Client: Which surface of the target does the antibody cover?

Consultant: It covers a set of strands and their adjoining loops, rich in tyrosine, on a BamE domain-containing outer membrane protein assembly factor from an unclassified Pseudoalteromonas. All structures and outcomes here are computed, with each effect inferred by comparing predicted interfaces rather than measured.

Client: Here is the target: MKKFLLFVFLIIPTLTNASETEELKRLVISLNQHVVNLEKRVAELEQQIKSKPTNITIEKAAWRKLKRGMSFSQVRAILGEPKKIVAGYATYWYYSSQLYSSRVSFNNYEKVSGWDEPN

And the starting antibody Fv: VH: QVQLVESGGGVVQPGRSLRLSCAASGFTLKKYPMHWVRQAPGKGLEWVAIIINKKDQKYYADSVKGRFTISRDNSKNTLHLQMNSLRAEDTAIYYCARDGGSEDDPDHGNGMAVWGQGTTVTVSS VL: QSVLTQPPSVSEAPRQRVTISCSGSSSDPSIDGVNWYQQFPGKAPKLLIYYNDERPSGVSDRFSGSKSGTSASLAISGLQSEDEAYYYCAAWDPITGTFVFGGGTKLTVL

In silico complex, binder last:
């Protein structure tokens, strides 16, 4: 017994309709322009990242400058921009993907209420 | 001076609606996050809803989301809880509570510092 | 959703020290900014501790709070018969956008 497998996208190279071929050419041109633009943006972002050294010892020392009652701008001056912000009644700023480290909590009035240092 | 008094509790059938009120005195209700918290007979505390003093942002416990609406009437200095599609498990004492901090006293936020005495809701057929 | 786990009961002799734990689940790491509430039977709750370890004005320094990782604790020193009550922890859960109470702990003073 032979199993029949159907792959819908395997027939794209067999297009013979001139209208479908012209539509594909427009899509390819559009995609190529998006790729060029994205490559330029990636190169710019990679250059920005290359200028930011990572040092866990320096990071820990900065976290020990935090105090309850600090504003958003004061924390940004000490720790820089967070990677993720979760807003609500309390707002959490995350500086890593780890669950219980490298985060700052702010109360409803946008003042530091607590933090968890990097491991 | 600072006081919260709940009202509007009663006995209702499942599927009906009820509106709770919480009259605030001694402070401006708009300046503080306000909560509703409930306690079923013989059970622990269950948080129900908050209205945040900034832009009246609202959050709800999953058990009441879509059925309950927290609101405030600043002209009457009153907090409300509109409870629709009531269920037997909504039977509880309902407290209103005020956050400890405000924009004028931000260091005392993150806690329910002032509580009313509660109003009882019984949902029974 | 988020769960804060407390022991159902604790007991200790007068003048001793007792601790009440409050633990977040391993799947919800959100235990921070912990509040503690005291409730006597038939009464509204009273705030004892906010922001993990801060005491409101008028709360005895016999009550203290602490946090370590995913766990928080309320400590009561110099136990008195008047401390016999239910104790609840609570925190904001940023993942679900909700406040959560622990199940409560009944403190008995022997």

Consultant: Numbering runs sequentially along each chain, without an antibody numbering scheme. I mark binder residues heavy or light; the others belong to the target.

Client: What does heavy D99G with light E54D do?

Consultant: It scores far below the starting design. Heavy D99, in CDR-H3, originally hydrogen bonds to Y89 and rests against it, while light E54, in CDR-L2, forms a salt bridge with R68. Glycine removes one side chain and aspartate shortens the other. The variant has no reliable pose, so either loss could matter.

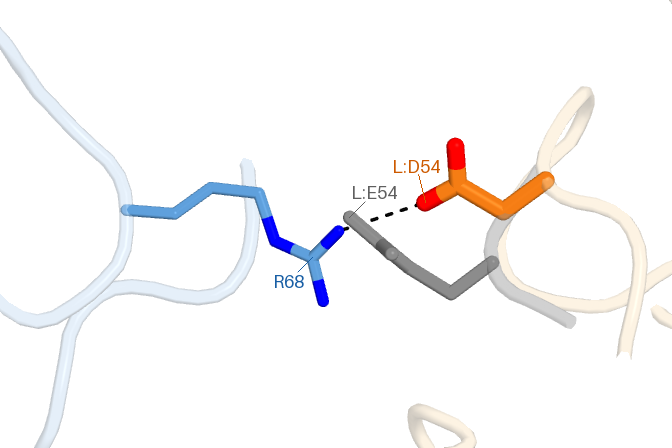
Light E54D beside the target's R68, with the old side chain gray, the new one orange and target residues blue. Throughout, dashed lines are the polar contacts of just the one model drawn; some don't hold up in repeat predictions, and the text doesn't count them.

Client: And heavy Y59A with light S30L?

Consultant: The calculation disfavors it. Heavy Y59, in CDR-H2, lies against G88, a contact that alanine loses. Light position 30 merely trades grazing R103 for grazing Y100. The hydrogen bond from heavy N53 to N108 also goes, so the leucine seems to offer little compensation.

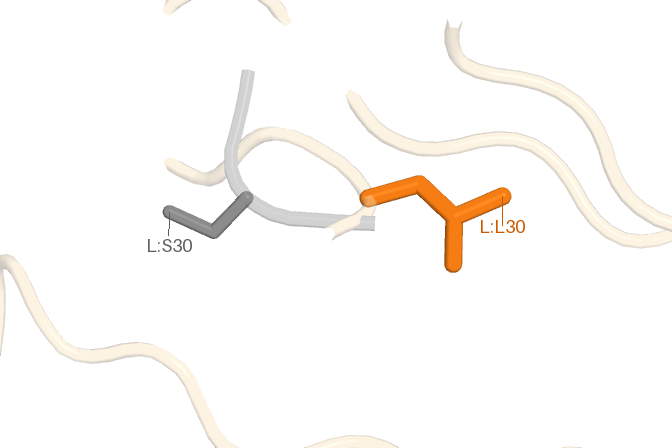
Light S30L, with the old binder laid onto the new pose and no target residue near enough to draw.

Client: What about light P29I/D32N, in CDR-L1?

Consultant: It scores level with the start, which stays the best design so far. Isoleucine gives up the proline's contacts with L99 and Y100. Asparagine replaces the aspartate's hydrogen bond to S105 with one to S113 and touches A90, while light D28 gains bonds to Y92 and Y94. Gains and losses may cancel.

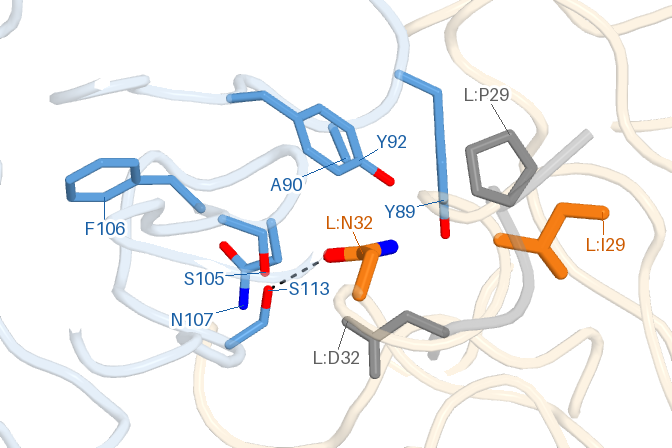
Light P29I/D32N, old binder laid onto the new pose, with target residues including A90, S105 and S113.

Client: How does heavy D99N with light P94M fare?

Consultant: It underperforms badly in silico. Asparagine keeps the size of heavy D99 but drops the charge facing Y89. Methionine puts a flexible chain where light P94, in CDR-L3, sits against Y92. No dependable pose emerges to separate the effects.

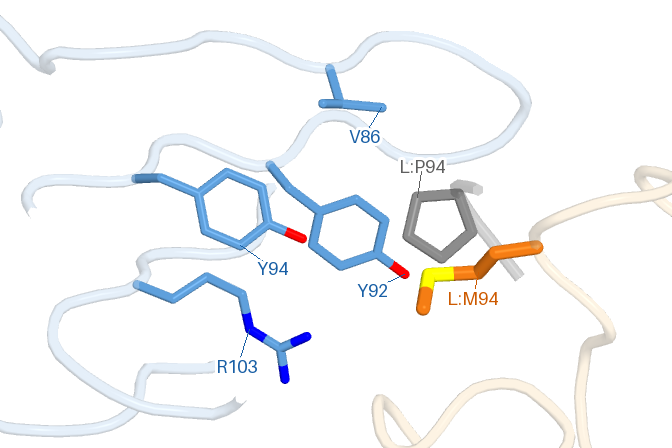
Light P94M near the target's V86, Y92, Y94 and R103.

Client: Suppose we take light D53Y/W92V.

Consultant: That is expected to hurt. Light D53, in CDR-L2, loses its salt bridge with R68, and tyrosine finds no lasting partner. Light W92, in CDR-L3, spans G88, Y89 and A90, whereas valine touches Y89, A90 and Y92. Both the lost charge pair and the smaller side chain are plausible causes.

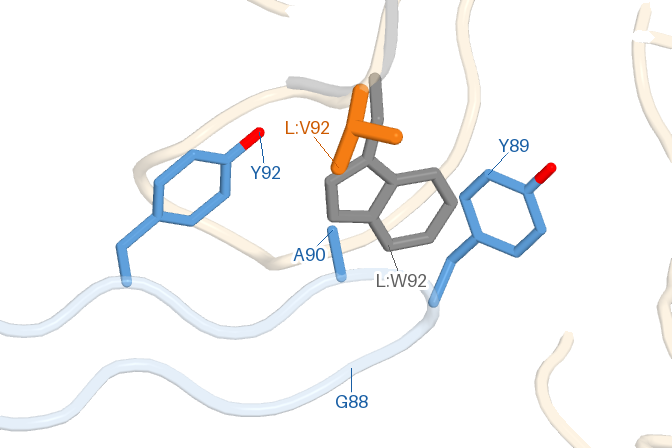
Light W92V with the target's G88, Y89, A90 and Y92.

Client: And light P94F/F99M?

Consultant: It is strongly disfavored by the calculation, which cannot place the antibody with confidence. A bulky ring replaces the proline beside Y92, and CDR-L3 loses the phenylalanine that meets Y89. Crowding or weaker aromatic contact might explain it.

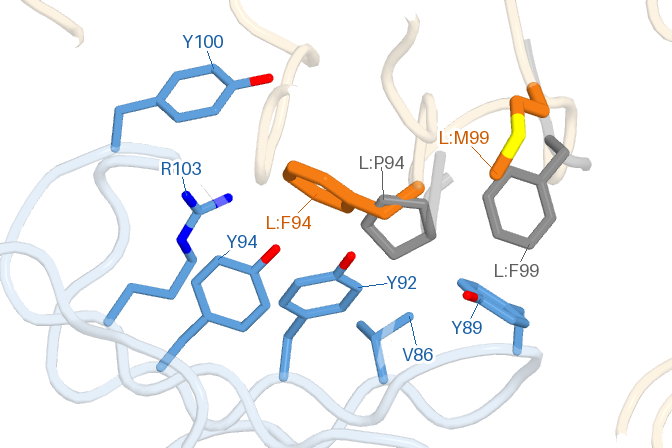
Light P94F/F99M among target residues including Y89, Y92 and Y94.

Client: What happens with heavy S102T and light D32L?

Consultant: This variant outperforms the start in silico and becomes the best design so far. Where light D32 hydrogen bonds to S105, leucine nestles against Y92, R103, S105, G114 and W115, and its backbone bonds to Y92. Heavy T102, in CDR-H3, only brushes Y109, losing the serine's backbone hydrogen bond. Nonpolar contact across the strands is the likelier benefit, though the swaps come together.

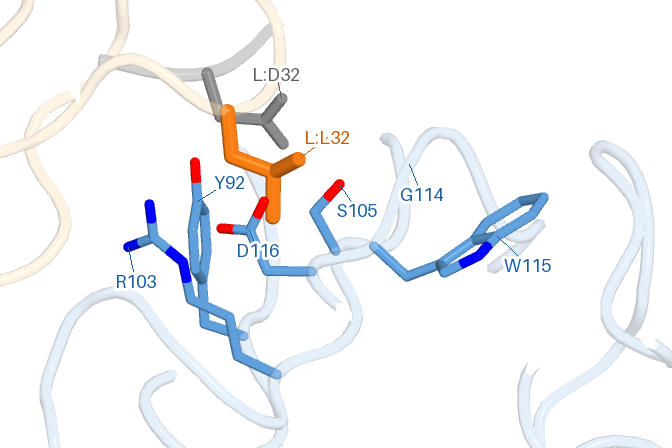
Light D32L against the target's Y92, R103, S105, G114, W115 and D116.

Client: From there, what about heavy D99L with light F99N?

Consultant: It scores far below the best design so far and yields no trustworthy pose. Both original residues contact Y89. Leucine cannot make the aspartate's hydrogen bond, and asparagine lacks the phenylalanine's broad nonpolar face, so the pair probably suits that tyrosine poorly.

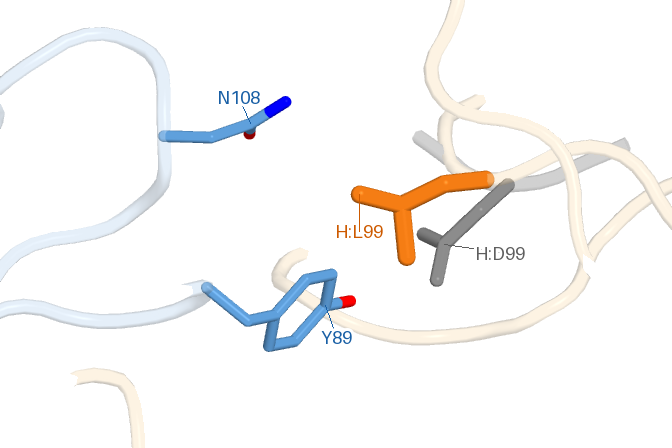
Heavy D99L near the target's Y89 and N108, with the variant laid onto the earlier design's pose.

Client: And light Y51L/W92L?

Consultant: Expect it to hurt greatly. Light Y51, in CDR-L2, lies against R68 and S113, bonds to R68 through backbone and also hydrogen bonds to N107. Light W92 covers G88 through A90. Leucine offers neither a flat ring nor a polar group, but the pose is too uncertain to show which loss counts.

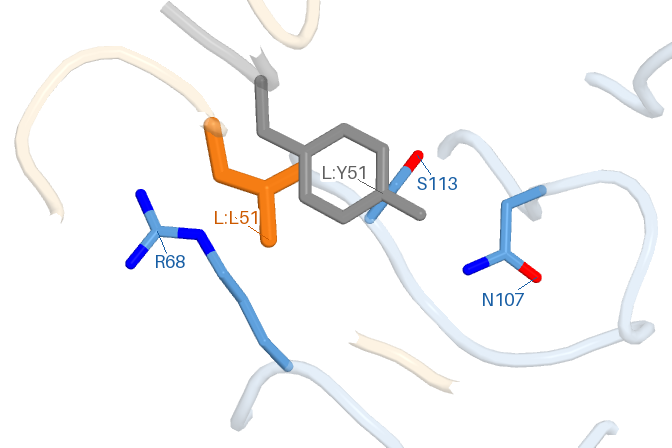
Light Y51L beside the target's R68, N107 and S113.

Client: What does light F99W do alone?

Consultant: The calculation favors it, so it is carried forward. Tryptophan still contacts Y89, now with a larger ring system. Heavy G111 gains a backbone hydrogen bond to Y89 and heavy N53 regains its bond to N108, although light W92 leaves G88. The gain belongs to this swap, perhaps because it seats Y89 more snugly between the chains.

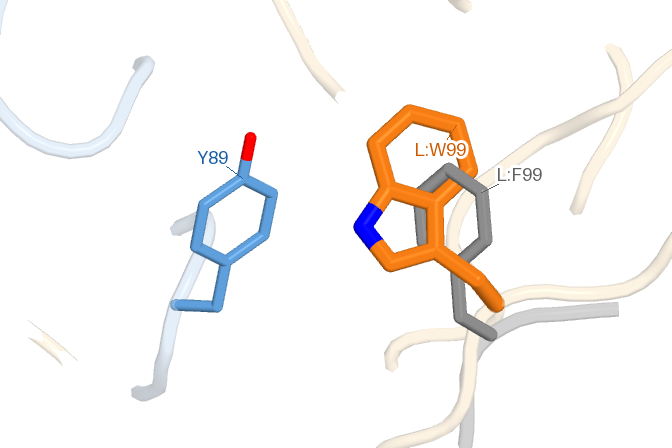
Light F99W next to the target's Y89.

Client: How about heavy T102S with light G33D?

Consultant: It scores above the best design so far and takes its place. Light G33, in CDR-L1, has no stable contact, while aspartate hydrogen bonds to S105 and S113, whose hydroxyls suit a carboxylate. Restoring heavy S102 recovers the backbone bond to Y109, and heavy P106 engages N107 and Y109. Either swap or both may contribute.

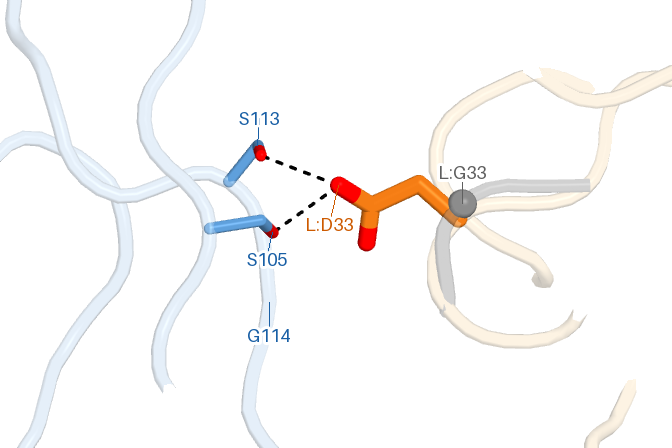
Light G33D with the target's S105, S113 and G114.

Client: Then light D33H/W92F?

Consultant: In silico it underperforms by a wide margin, with no credible pose. Histidine puts a bulkier, largely neutral ring where aspartate bonds to the serines. Phenylalanine offers Y89 and A90 less surface than tryptophan, so staying aromatic does not rescue this pair.

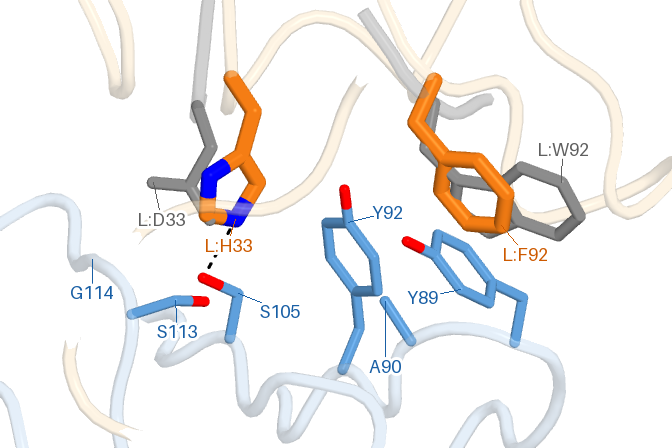
Light D33H/W92F near target residues including Y89, A90, S105 and S113.

Client: What about light P29Q?

Consultant: It scores about the same and is not kept. Glutamine retains the backbone hydrogen bond to R103, adds a bond to Y94 and touches Y94 and L99. The contacts do not explain why these additions bring no gain.

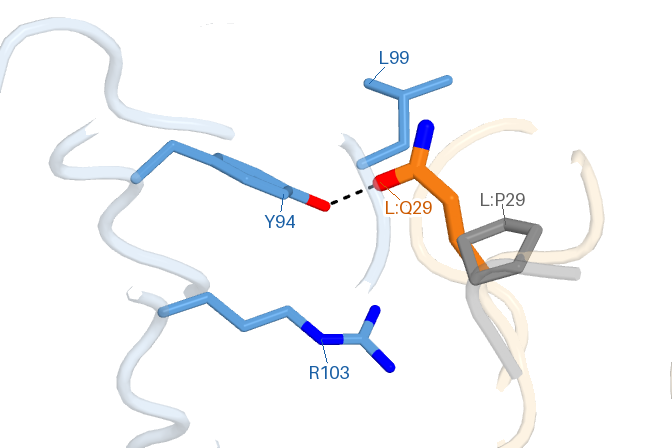
Light P29Q beside the target's Y94, L99 and R103.

Client: And heavy S102D with light P94S?

Consultant: This one is disfavored by the calculation. Heavy D102 only skims Y109, losing the backbone bond, and heavy P106 lets go of N107 and Y109. Light S94 still touches Y92, but light W92 loses A90. Both CDR3 loops may sit less well.

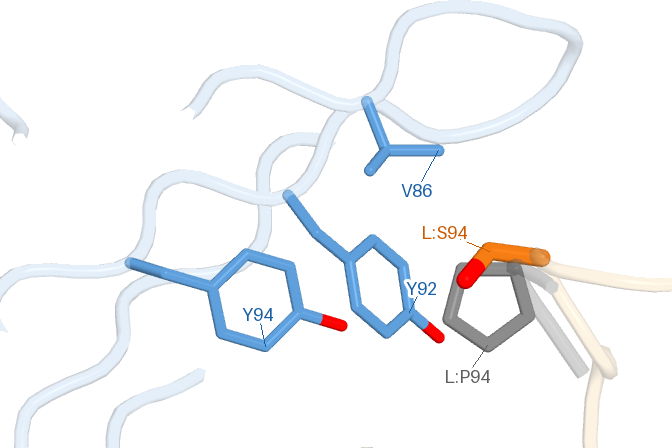
Light P94S near the target's V86, Y92 and Y94.

Client: What comes of heavy I52S with light W92V?

Consultant: It is expected to hurt severely. Heavy I52, in CDR-H2, and light W92 both press against Y89. Shrinking them presumably strips nonpolar cover from that ring, though no firm pose supports the details.

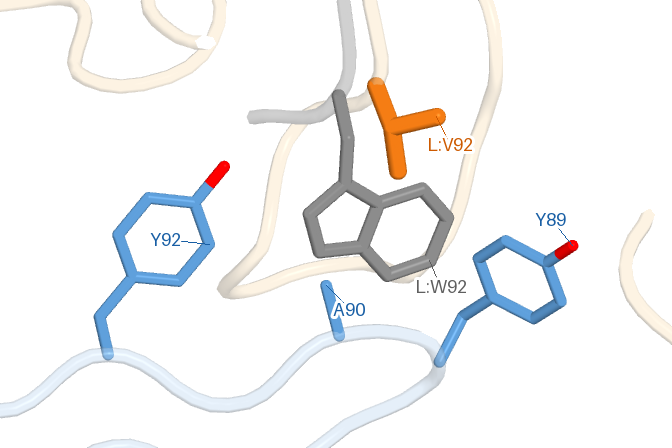
Light W92V with the target's Y89, A90 and Y92.

Client: And light S26R/W92M?

Consultant: It falls far below the best design so far in the calculation. Light position 26, in CDR-L1, goes from grazing Y100 to a backbone hydrogen bond with it. Methionine keeps the tryptophan's contacts with Y89 and A90 and adds Y92. However, heavy P33 leaves Y89, heavy D99 loses its bond to Y89 and heavy N53 its bond to N108. Disturbing this core plausibly outweighs the gains.

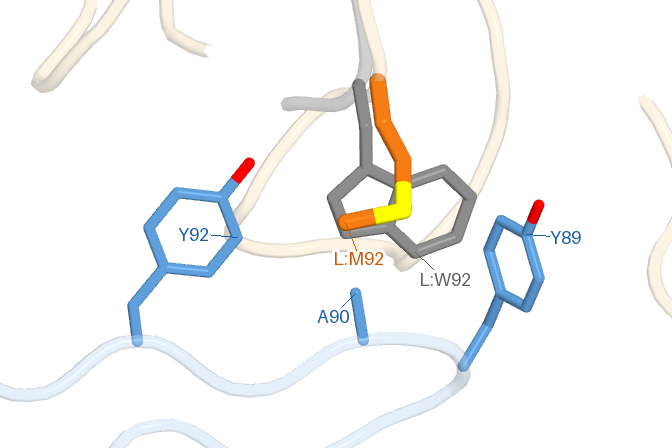
Light W92M against the target's Y89, A90 and Y92.

Client: Which design is best overall?

Consultant: The one carrying light D32L/G33D/F99W, with the heavy chain back at its starting sequence. It scores far above the start and has a confident predicted interface.

Its sequence is: VH: QVQLVESGGGVVQPGRSLRLSCAASGFTLKKYPMHWVRQAPGKGLEWVAIIINKKDQKYYADSVKGRFTISRDNSKNTLHLQMNSLRAEDTAIYYCARDGGSEDDPDHGNGMAVWGQGTTVTVSS VL: QSVLTQPPSVSEAPRQRVTISCSGSSSDPSILDVNWYQQFPGKAPKLLIYYNDERPSGVSDRFSGSKSGTSASLAISGLQSEDEAYYYCAAWDPITGTWVFGGGTKLTVL

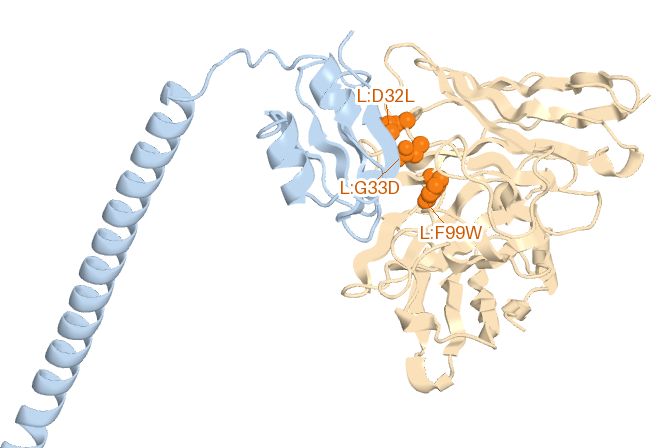
The final complex, with the target pale blue, the binder pale orange and side chains that differ from the start as orange spheres.

Client: So what does this target want from a binder?

Consultant: The predictions favor enclosing Y89 with heavy P33, I50 and I52, tryptophans at light 92 and 99, and a hydrogen bond from heavy D99. Across the strands, they favor leucine at light 32 and aspartate at light 33, facing S105 and S113. The best design also keeps light Y51 and the acidic light D53 and E54 at R68, light P94 at Y92, and heavy S102 at Y109.

The predictions argue against replacing heavy D99, light W92 or light P94, or shrinking the side chains around Y89. Those swaps all come in pairs, so individual blame remains uncertain. Extra contacts toward Y94 and Y100 bring no predicted gain in these variants.